The binding site on this target, an Immunity MXAN-0049 protein domain-containing protein from Photobacterium, poses a mixed chemical problem. It combines an exposed strand, whose backbone can accept a partner, with loops in which aromatic rings and other nonpolar groups lie beside charged side chains. A binder has to cover the nonpolar surface without stranding the polar groups. All structures and binding effects described here were computed, and none was measured.

Target sequence: MKYYLLESKFIEDEASFSFVEDFNDIEDKSDLSIKYYKKPPLIKVDQVYKQRRMSDVLKTVDYIAHRRLVDVLIANFATGVQFIPVDVDVDGKMYHDYFYMNIFPSYNLLHLSSSQARNYSDYYNSYDFILNMVFDMNKLNKANVNHDFFRVKEYISEVIINEKIKNIIDENNITGVVASPVEII

Starting binder sequence: MSEEIEELLEELEELFEENGEEFKAFVKGGKVEVYWRFPDDRVAFFIDEEEALKDLLEAVKEE

This is the structural model for those sequences.
Amino acid sequence: MKYYLLESKFIEDEASFSFVEDFNDIEDKSDLSIKYYKKPPLIKVDQVYKQRRMSDVLKTVDYIAHRRLVDVLIANFATGVQFIPVDVDVDGKMYHDYFYMNIFPSYNLLHLSSSQARNYSDYYNSYDFILNMVFDMNKLNKANVNHDFFRVKEYISEVIINEKIKNIIDENNITGVVASPVEII
Amino acid sequence: MSEEIEELLEELEELFEENGEEFKAFVKGGKVEVYWRFPDDRVAFFIDEEEALKDLLEAVKEE
Repeated sequence: MKYYLLESKFIEDEASFSFVEDFNDIEDKSDLSIKYYKKPPLIKVDQVYKQRRMSDVLKTVDYIAHRRLVDVLIANFATGVQFIPVDVDVDGKMYHDYFYMNIFPSYNLLHLSSSQARNYSDYYNSYDFILNMVFDMNKLNKANVNHDFFRVKEYISEVIINEKIKNIIDENNITGVVASPVEII
Repeated sequence: MSEEIEELLEELEELFEENGEEFKAFVKGGKVEVYWRFPDDRVAFFIDEEEALKDLLEAVKEE
């Protein structure tokens, strides 16, 4: 099984976004769990920047995706992710066709020395730095990964996808993200 | 479908109804497809292992 690190892709003139104060705890990765909100969370364009180009996956600290991606993921039964509608505010113009993608499962997979993991955080129970994402084959075999989207417990800030999801992203020309292969030793 | 899963679904349905939200789940082969509809007709969705139902229940109770 091939795995890929999901990364933000630079787009010229792209808007940047932040969750409003009432929802800024969404960005906290110390508690990866299934989420429930009584109303759609609100995200706003960063007023410091003037760029306003929209993409399929918005430039923010987590994954906010347009229904163009979400509908395909749902149609293909993607697992390891909740899709939660959000309100996106761009200078008073409201978009209602975006979703917070809460990627909640995690596994112990990291080959620490080959990834050059550094700076363990007791708050996140995770390393703050790696040079390259490298999986340990023995940990991978033990984990029995059965999700399409997941995180790495030892480096919780990043998201992993399988080949199914990578192909969906590529075949639909999804903007705002790129997927890089993960080495397994 | 186990009695534990049936009880979780019943409790979830009651909690979502109290919030004015339509909840539905379809359980097959150890997987669950879950959605709930907000009052503005938008839908939250996931598909995952049955164990995710317990996690959702905990999240709903905490809000």

The starting design, a 63-residue minibinder, paired its third strand with the target backbone at F83, while its two helices met the target loop carrying I34, K35 and Y36. It served as the first lead, and each mutant was made from, and compared with, the current lead.

## Mutant 1: R42->K

Binder R42, on the third strand, lay against target P40, P85 and H96, hydrogen-bonded to the V86 backbone and formed a salt bridge with D87. The binder bearing R42->K was predicted to engage the target far less tightly than the current lead. No reliable bound arrangement emerged. Lysine retains the charge, so the loss probably reflected arginine's longer reach and its flat guanidinium group, which can donate several hydrogen bonds at once.

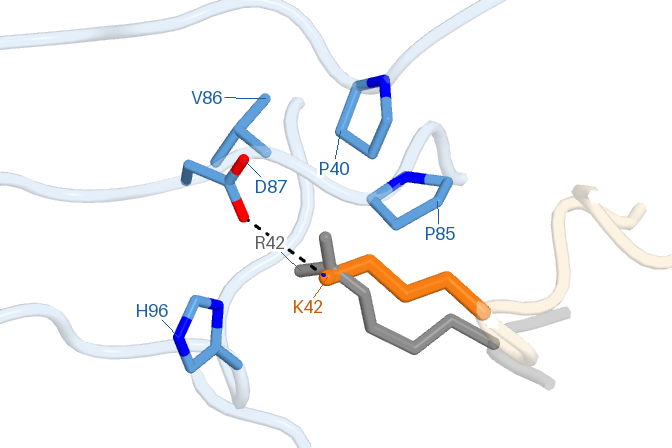
The R42->K site with target P40, P85, V86, D87 and H96, showing the old side chain in gray, the new one in orange and target residues in blue. The close-ups each come from a single predicted structure, whose polar contacts are dashed; the description keeps to bonds found in a majority of the models.

## Mutant 2: R42->F + V60->E

This mutant replaced the same arginine together with binder V60, which rested on target Y36 from the second helix. When both substitutions were introduced, predicted binding was greatly weakened. The complex could not be modelled with confidence. Phenylalanine cannot supply arginine's polar bonds, and glutamate puts a charge at a nonpolar contact, so either could have contributed.

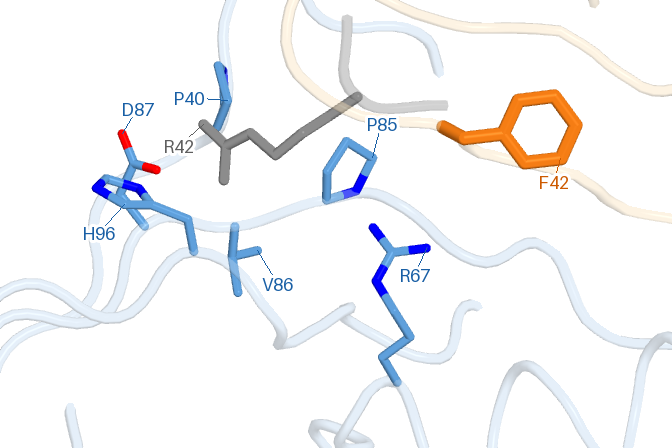
R42->F with target P40, R67, P85, V86, D87 and H96.

## Mutant 3: R42->S

Serine alone replaced the binder arginine that spanned target P40, P85, V86, D87 and H96. Following R42->S, the complex was computed to be much less stable. Again, the binder's placement was uncertain. Serine is presumably too short to cover the prolines or reach D87.

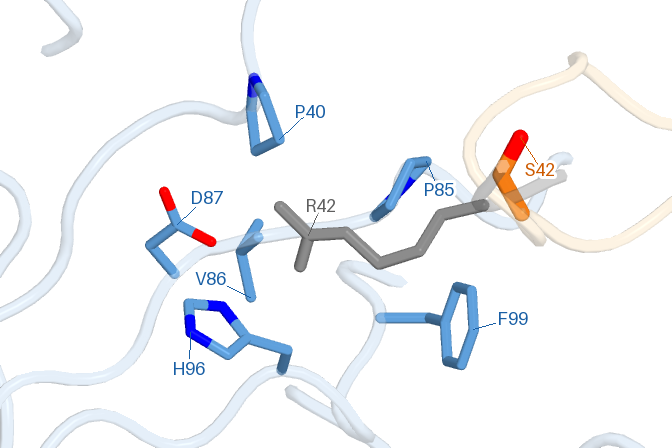
R42->S with target P40, P85, V86, D87, H96 and F99.

## Mutant 4: K31->Y + F46->L

Binder K31, on the second strand, only grazed target T79 and N146, while F46, on the third, lay against target Q82. Against the current lead, the pair was predicted to bind worse. The new tyrosine contacted target T79, and the leucine met Q82 and F104, but hydrogen bonds from binder N19 to target Y36 and from binder E49 to target N146 disappeared. The added packing may not have compensated for changes elsewhere, although neither substitution was tested alone.

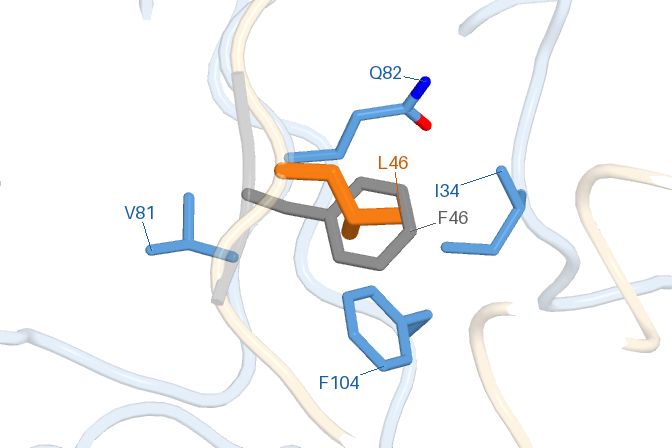
F46->L with target I34, V81, Q82 and F104.

## Mutant 5: W36->Y

Binder W36, on the second strand, packed against the target's own residue 36, a tyrosine. The binder bearing W36->Y was expected to engage the target less tightly than the current lead. The new ring kept that contact and hydrogen-bonded to target Q82 and the K35 backbone. Binder D40 and F45 gained packing, but binder E21 lost its packing on target Y36, and binder F38 left target K38. Tryptophan's broader surface probably suited this pocket better than the extra hydrogen bonds did.

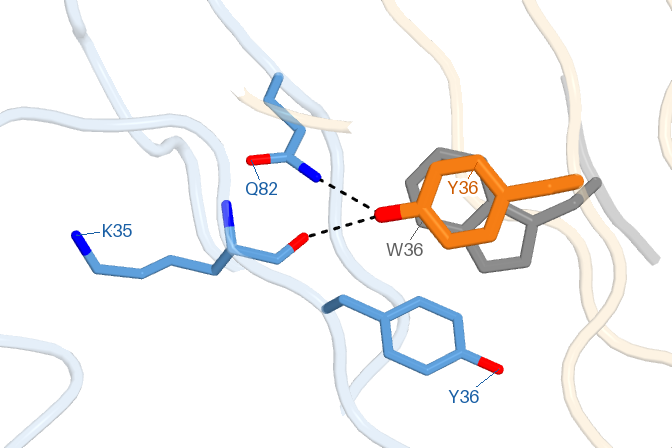
W36->Y with target K35, Y36 and Q82.

## Mutant 6: R42->S + I47->Q

Removal of the binder arginine that bridged to target D87 was combined with replacement of I47, which touched target F77 from the same strand. With these substitutions, modelled binding was sharply weakened. The serine reached only target P85. The glutamine stayed against F77 and hydrogen-bonded to the target backbone at I74, while binder E49 lost its bond to target N146. Since R42->S alone had been very damaging, the result showed only that glutamine did not rescue it.

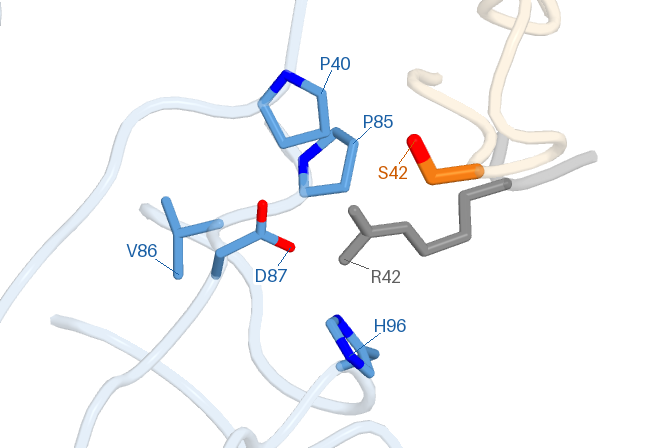
R42->S with target P40, P85, V86, D87 and H96.

## Mutant 7: V43->Y + D55->N

Binder V43, on the third strand, skirted target F83, P85 and F99, and D55, on the second helix, rested against target I34. Following both substitutions, the predicted complex was about equally stable. The tyrosine remained peripheral, and the asparagine still met I34. Elsewhere, gains and losses may have balanced: binder E21 formed a salt bridge with target K38 and binder W36 and F38 reached target Y37, whereas binder N19 and E49 lost their hydrogen bonds.

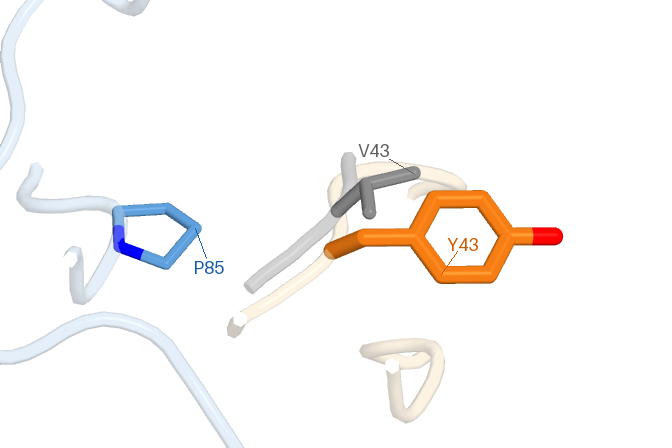
V43->Y with target P85.

## Mutant 8: F16->M + N19->D

Both positions faced target Y36 from the binder's first helix, F16 through packing and N19 through a hydrogen bond. Relative to the current lead, this mutant was predicted to bind better. The methionine maintained the packing, while the aspartate kept the hydrogen bond, settled against target Y36 and K38, and formed a salt bridge with K38. Binder E21, A44 and F45 also gained contacts with target K38, I84 and F83, respectively. Charge pairing was a plausible cause, though the methionine may have contributed. Both substitutions were carried forward.

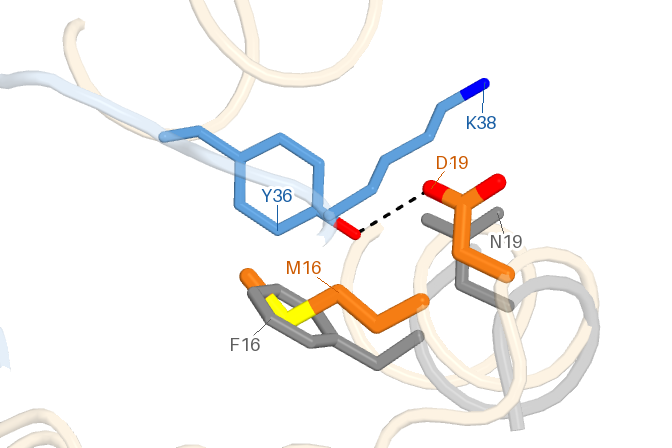
F16->M + N19->D with target Y36 and K38.

## Mutant 9: F38->A + A59->V

Binder F38, on the second strand, covered target K38, K39, P40 and P85, and A59, on the second helix, touched target K35. The binder bearing both substitutions was predicted to engage the target far less tightly than the current lead. No dependable model of the complex was obtained. Losing the ring probably uncovered the prolines and lysine stems, but crowding by valine could not be excluded.

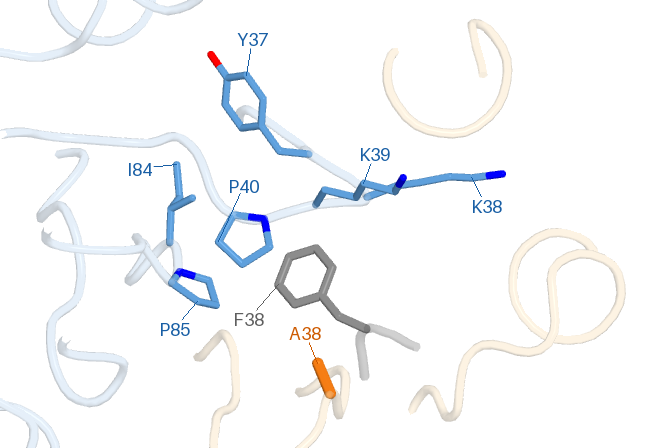
F38->A with target Y37, K38, K39, P40, I84 and P85.

## Mutant 10: L9->I + E49->G

Binder L9, in the first helix, had no persistent target contact, whereas E49, on the third strand, hydrogen-bonded to target N146. When the pair was introduced, computed binding was greatly weakened. Neither new residue held a contact. Binder D19 lost its hydrogen bond to target Y36, despite new contacts with target T79 and Y37 elsewhere. Mutant 7 had lost the N146 bond with little net effect, so glycine's flexibility or altered helix packing may have mattered more.

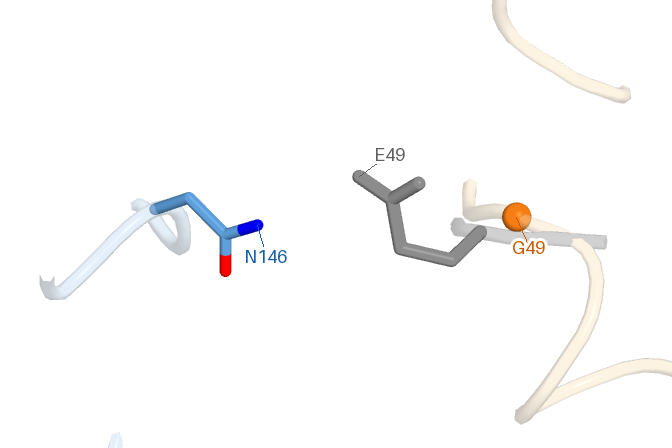
E49->G with target N146.

## Mutant 11: E63->V

E63, the binder's C-terminal residue, lay against target Y36 and K38 in the current lead. Following E63->V, the modelled complex was about as stable as before. Valine preserved both contacts, suggesting that a negative charge was unnecessary here. The substitution was not retained.

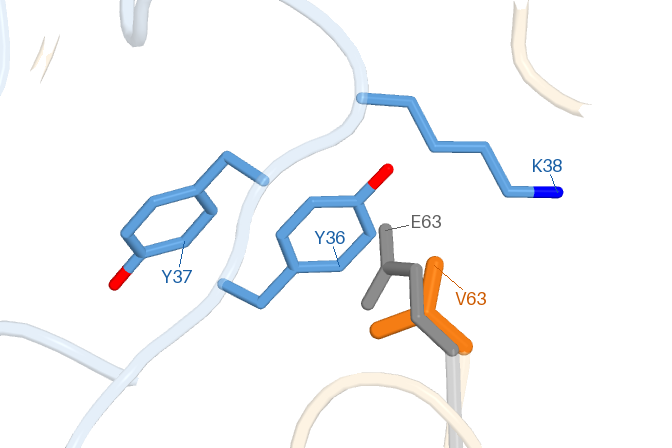
E63->V with target Y36, Y37 and K38.

## Mutant 12: E49->G + E63->S

This mutant replaced the binder glutamate bonded to target N146 and the terminal one beside target Y36 and K38. The prediction placed it far below the current lead. Glycine made no lasting contact, and serine touched only Y36. Binder E21 lost its hold on target Y36, although new contacts appeared at target Y37, F77 and T79. E49->G, shared with mutant 10, was the likelier cause, but it was never isolated.

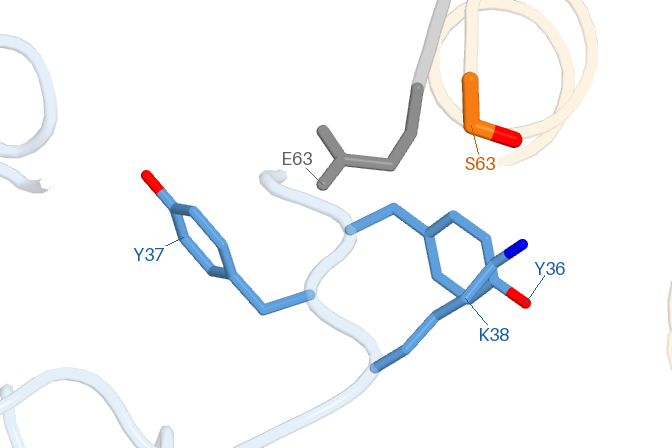
E63->S with target Y36, Y37 and K38.

## Mutant 13: D19->N + K31->S

Binder D19 hydrogen-bonded to target Y36 and paired with target K38, while K31 had no regular contact in the current lead. The binder bearing both substitutions was expected to engage the target much less tightly. The asparagine kept only the hydrogen bond, and the serine stayed clear of the target. Binder E21 and A44 also lost contact with target K38 and I84, respectively. This was consistent with a role for the salt bridge, although K31->S could have acted indirectly.

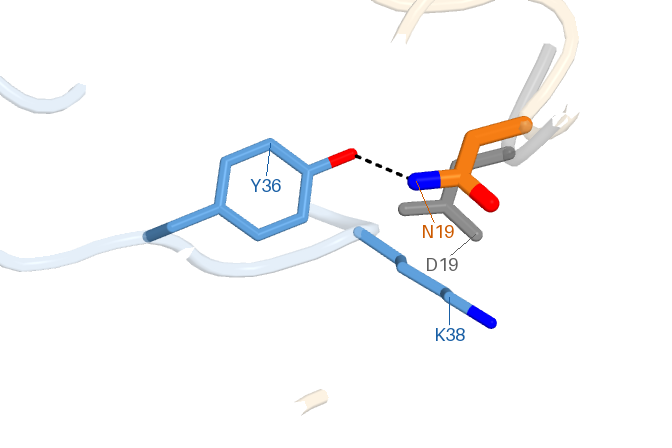
D19->N with target Y36 and K38.

## Mutant 14: A44->L + E63->D

Binder A44, on the third strand, sat against target I84, and E63 bordered target Y36 and K38. When these substitutions were introduced, predicted binding was severely weakened. No convincing bound structure resulted. Because position 63 had tolerated valine, the likelier explanation was that leucine crowded the paired strands, though this remained an inference.

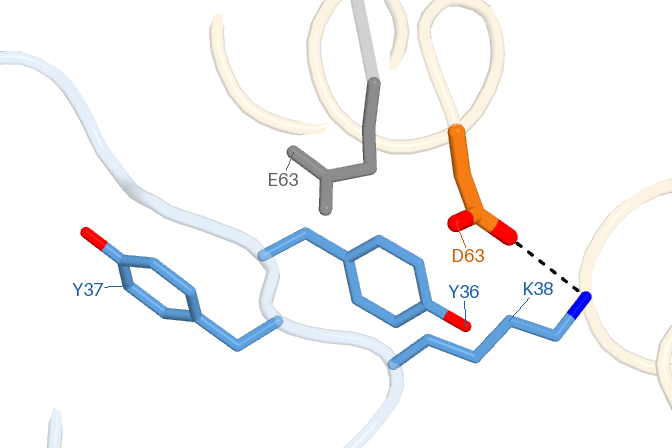
E63->D with target Y36, Y37 and K38.

## Mutant 15: F45->V + E63->A

Binder F45 packed against target I74 and F83 and formed the backbone hydrogen bond to F83, while E63 touched target Y36 and K38. Following the two substitutions, the complex was computed to be more stable. Valine kept the I74 contact and the backbone bond but gave up packing on F83, and alanine touched only Y36. The contacts did not explain the gain, though valine's preference for strands may have helped. Both substitutions entered the lead.

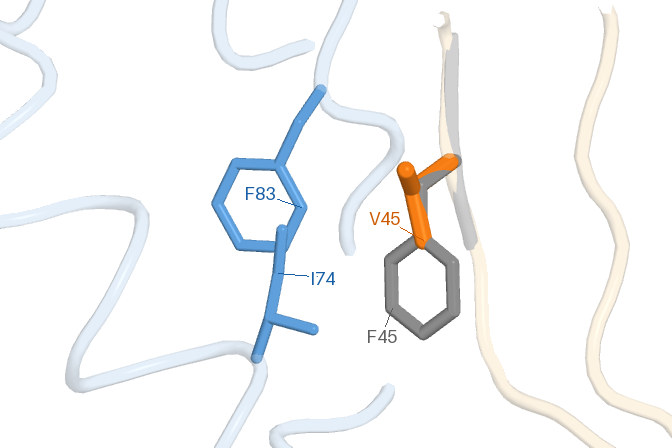
F45->V with target I74 and F83.

## Mutant 16: E21->L

Binder E21, in the loop after the first helix, hydrogen-bonded to target Y36 and lay against Y36 and K38. Compared with the current lead, E21->L was predicted to bind better. Leucine contacted only Y36, and binder D19 stopped packing on that ring while keeping its polar bonds. A nonpolar neighbour may suit the tyrosine better than a second carboxylate, which is costly to remove from water. The substitution was kept.

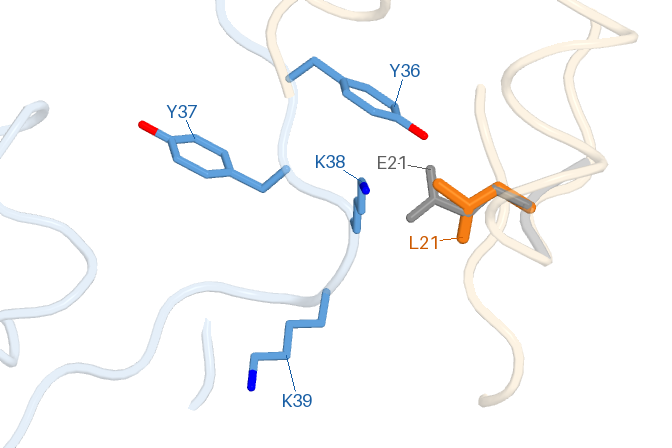
E21->L with target Y36, Y37, K38 and K39.

## Interface requirements

The best design was mutant 16, carrying F16->M + N19->D + E21->L + F45->V + E63->A. It was predicted to bind far better than the starting design, and its interface was modelled with confidence.

Final binder sequence: MSEEIEELLEELEELMEEDGLEFKAFVKGGKVEVYWRFPDDRVAVFIDEEEALKDLLEAVKEA

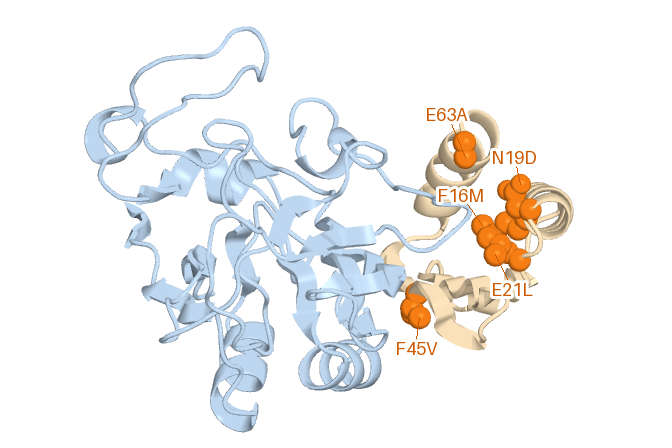
The final complex, with the target in pale blue, the binder in pale orange and side chains that differ from the start as orange spheres.

The predictions favored a largely nonpolar enclosure for target Y36, formed by binder M16, L21, W36, V60 and A63, with an aspartate at binder position 19 linking that tyrosine to target K38. Tryptophan was preferred to tyrosine at binder position 36, whereas position 63 did not need a charge.

Along the strand pairing, the clearest preference was for binder R42, reaching across target P85 to V86 and D87; even lysine was a poor replacement. The best models also placed an aromatic ring at binder position 38 over the target prolines, a small residue at 44, valine at 45 against target I74, and isoleucine at 47 against target F77. Binder D48 bonded to target G80 and H147 but was never varied.

The predictions argued against replacing binder R42 and, less certainly because these substitutions came in pairs, against truncating F38, enlarging A44, neutralizing D19 or placing glycine at position 49.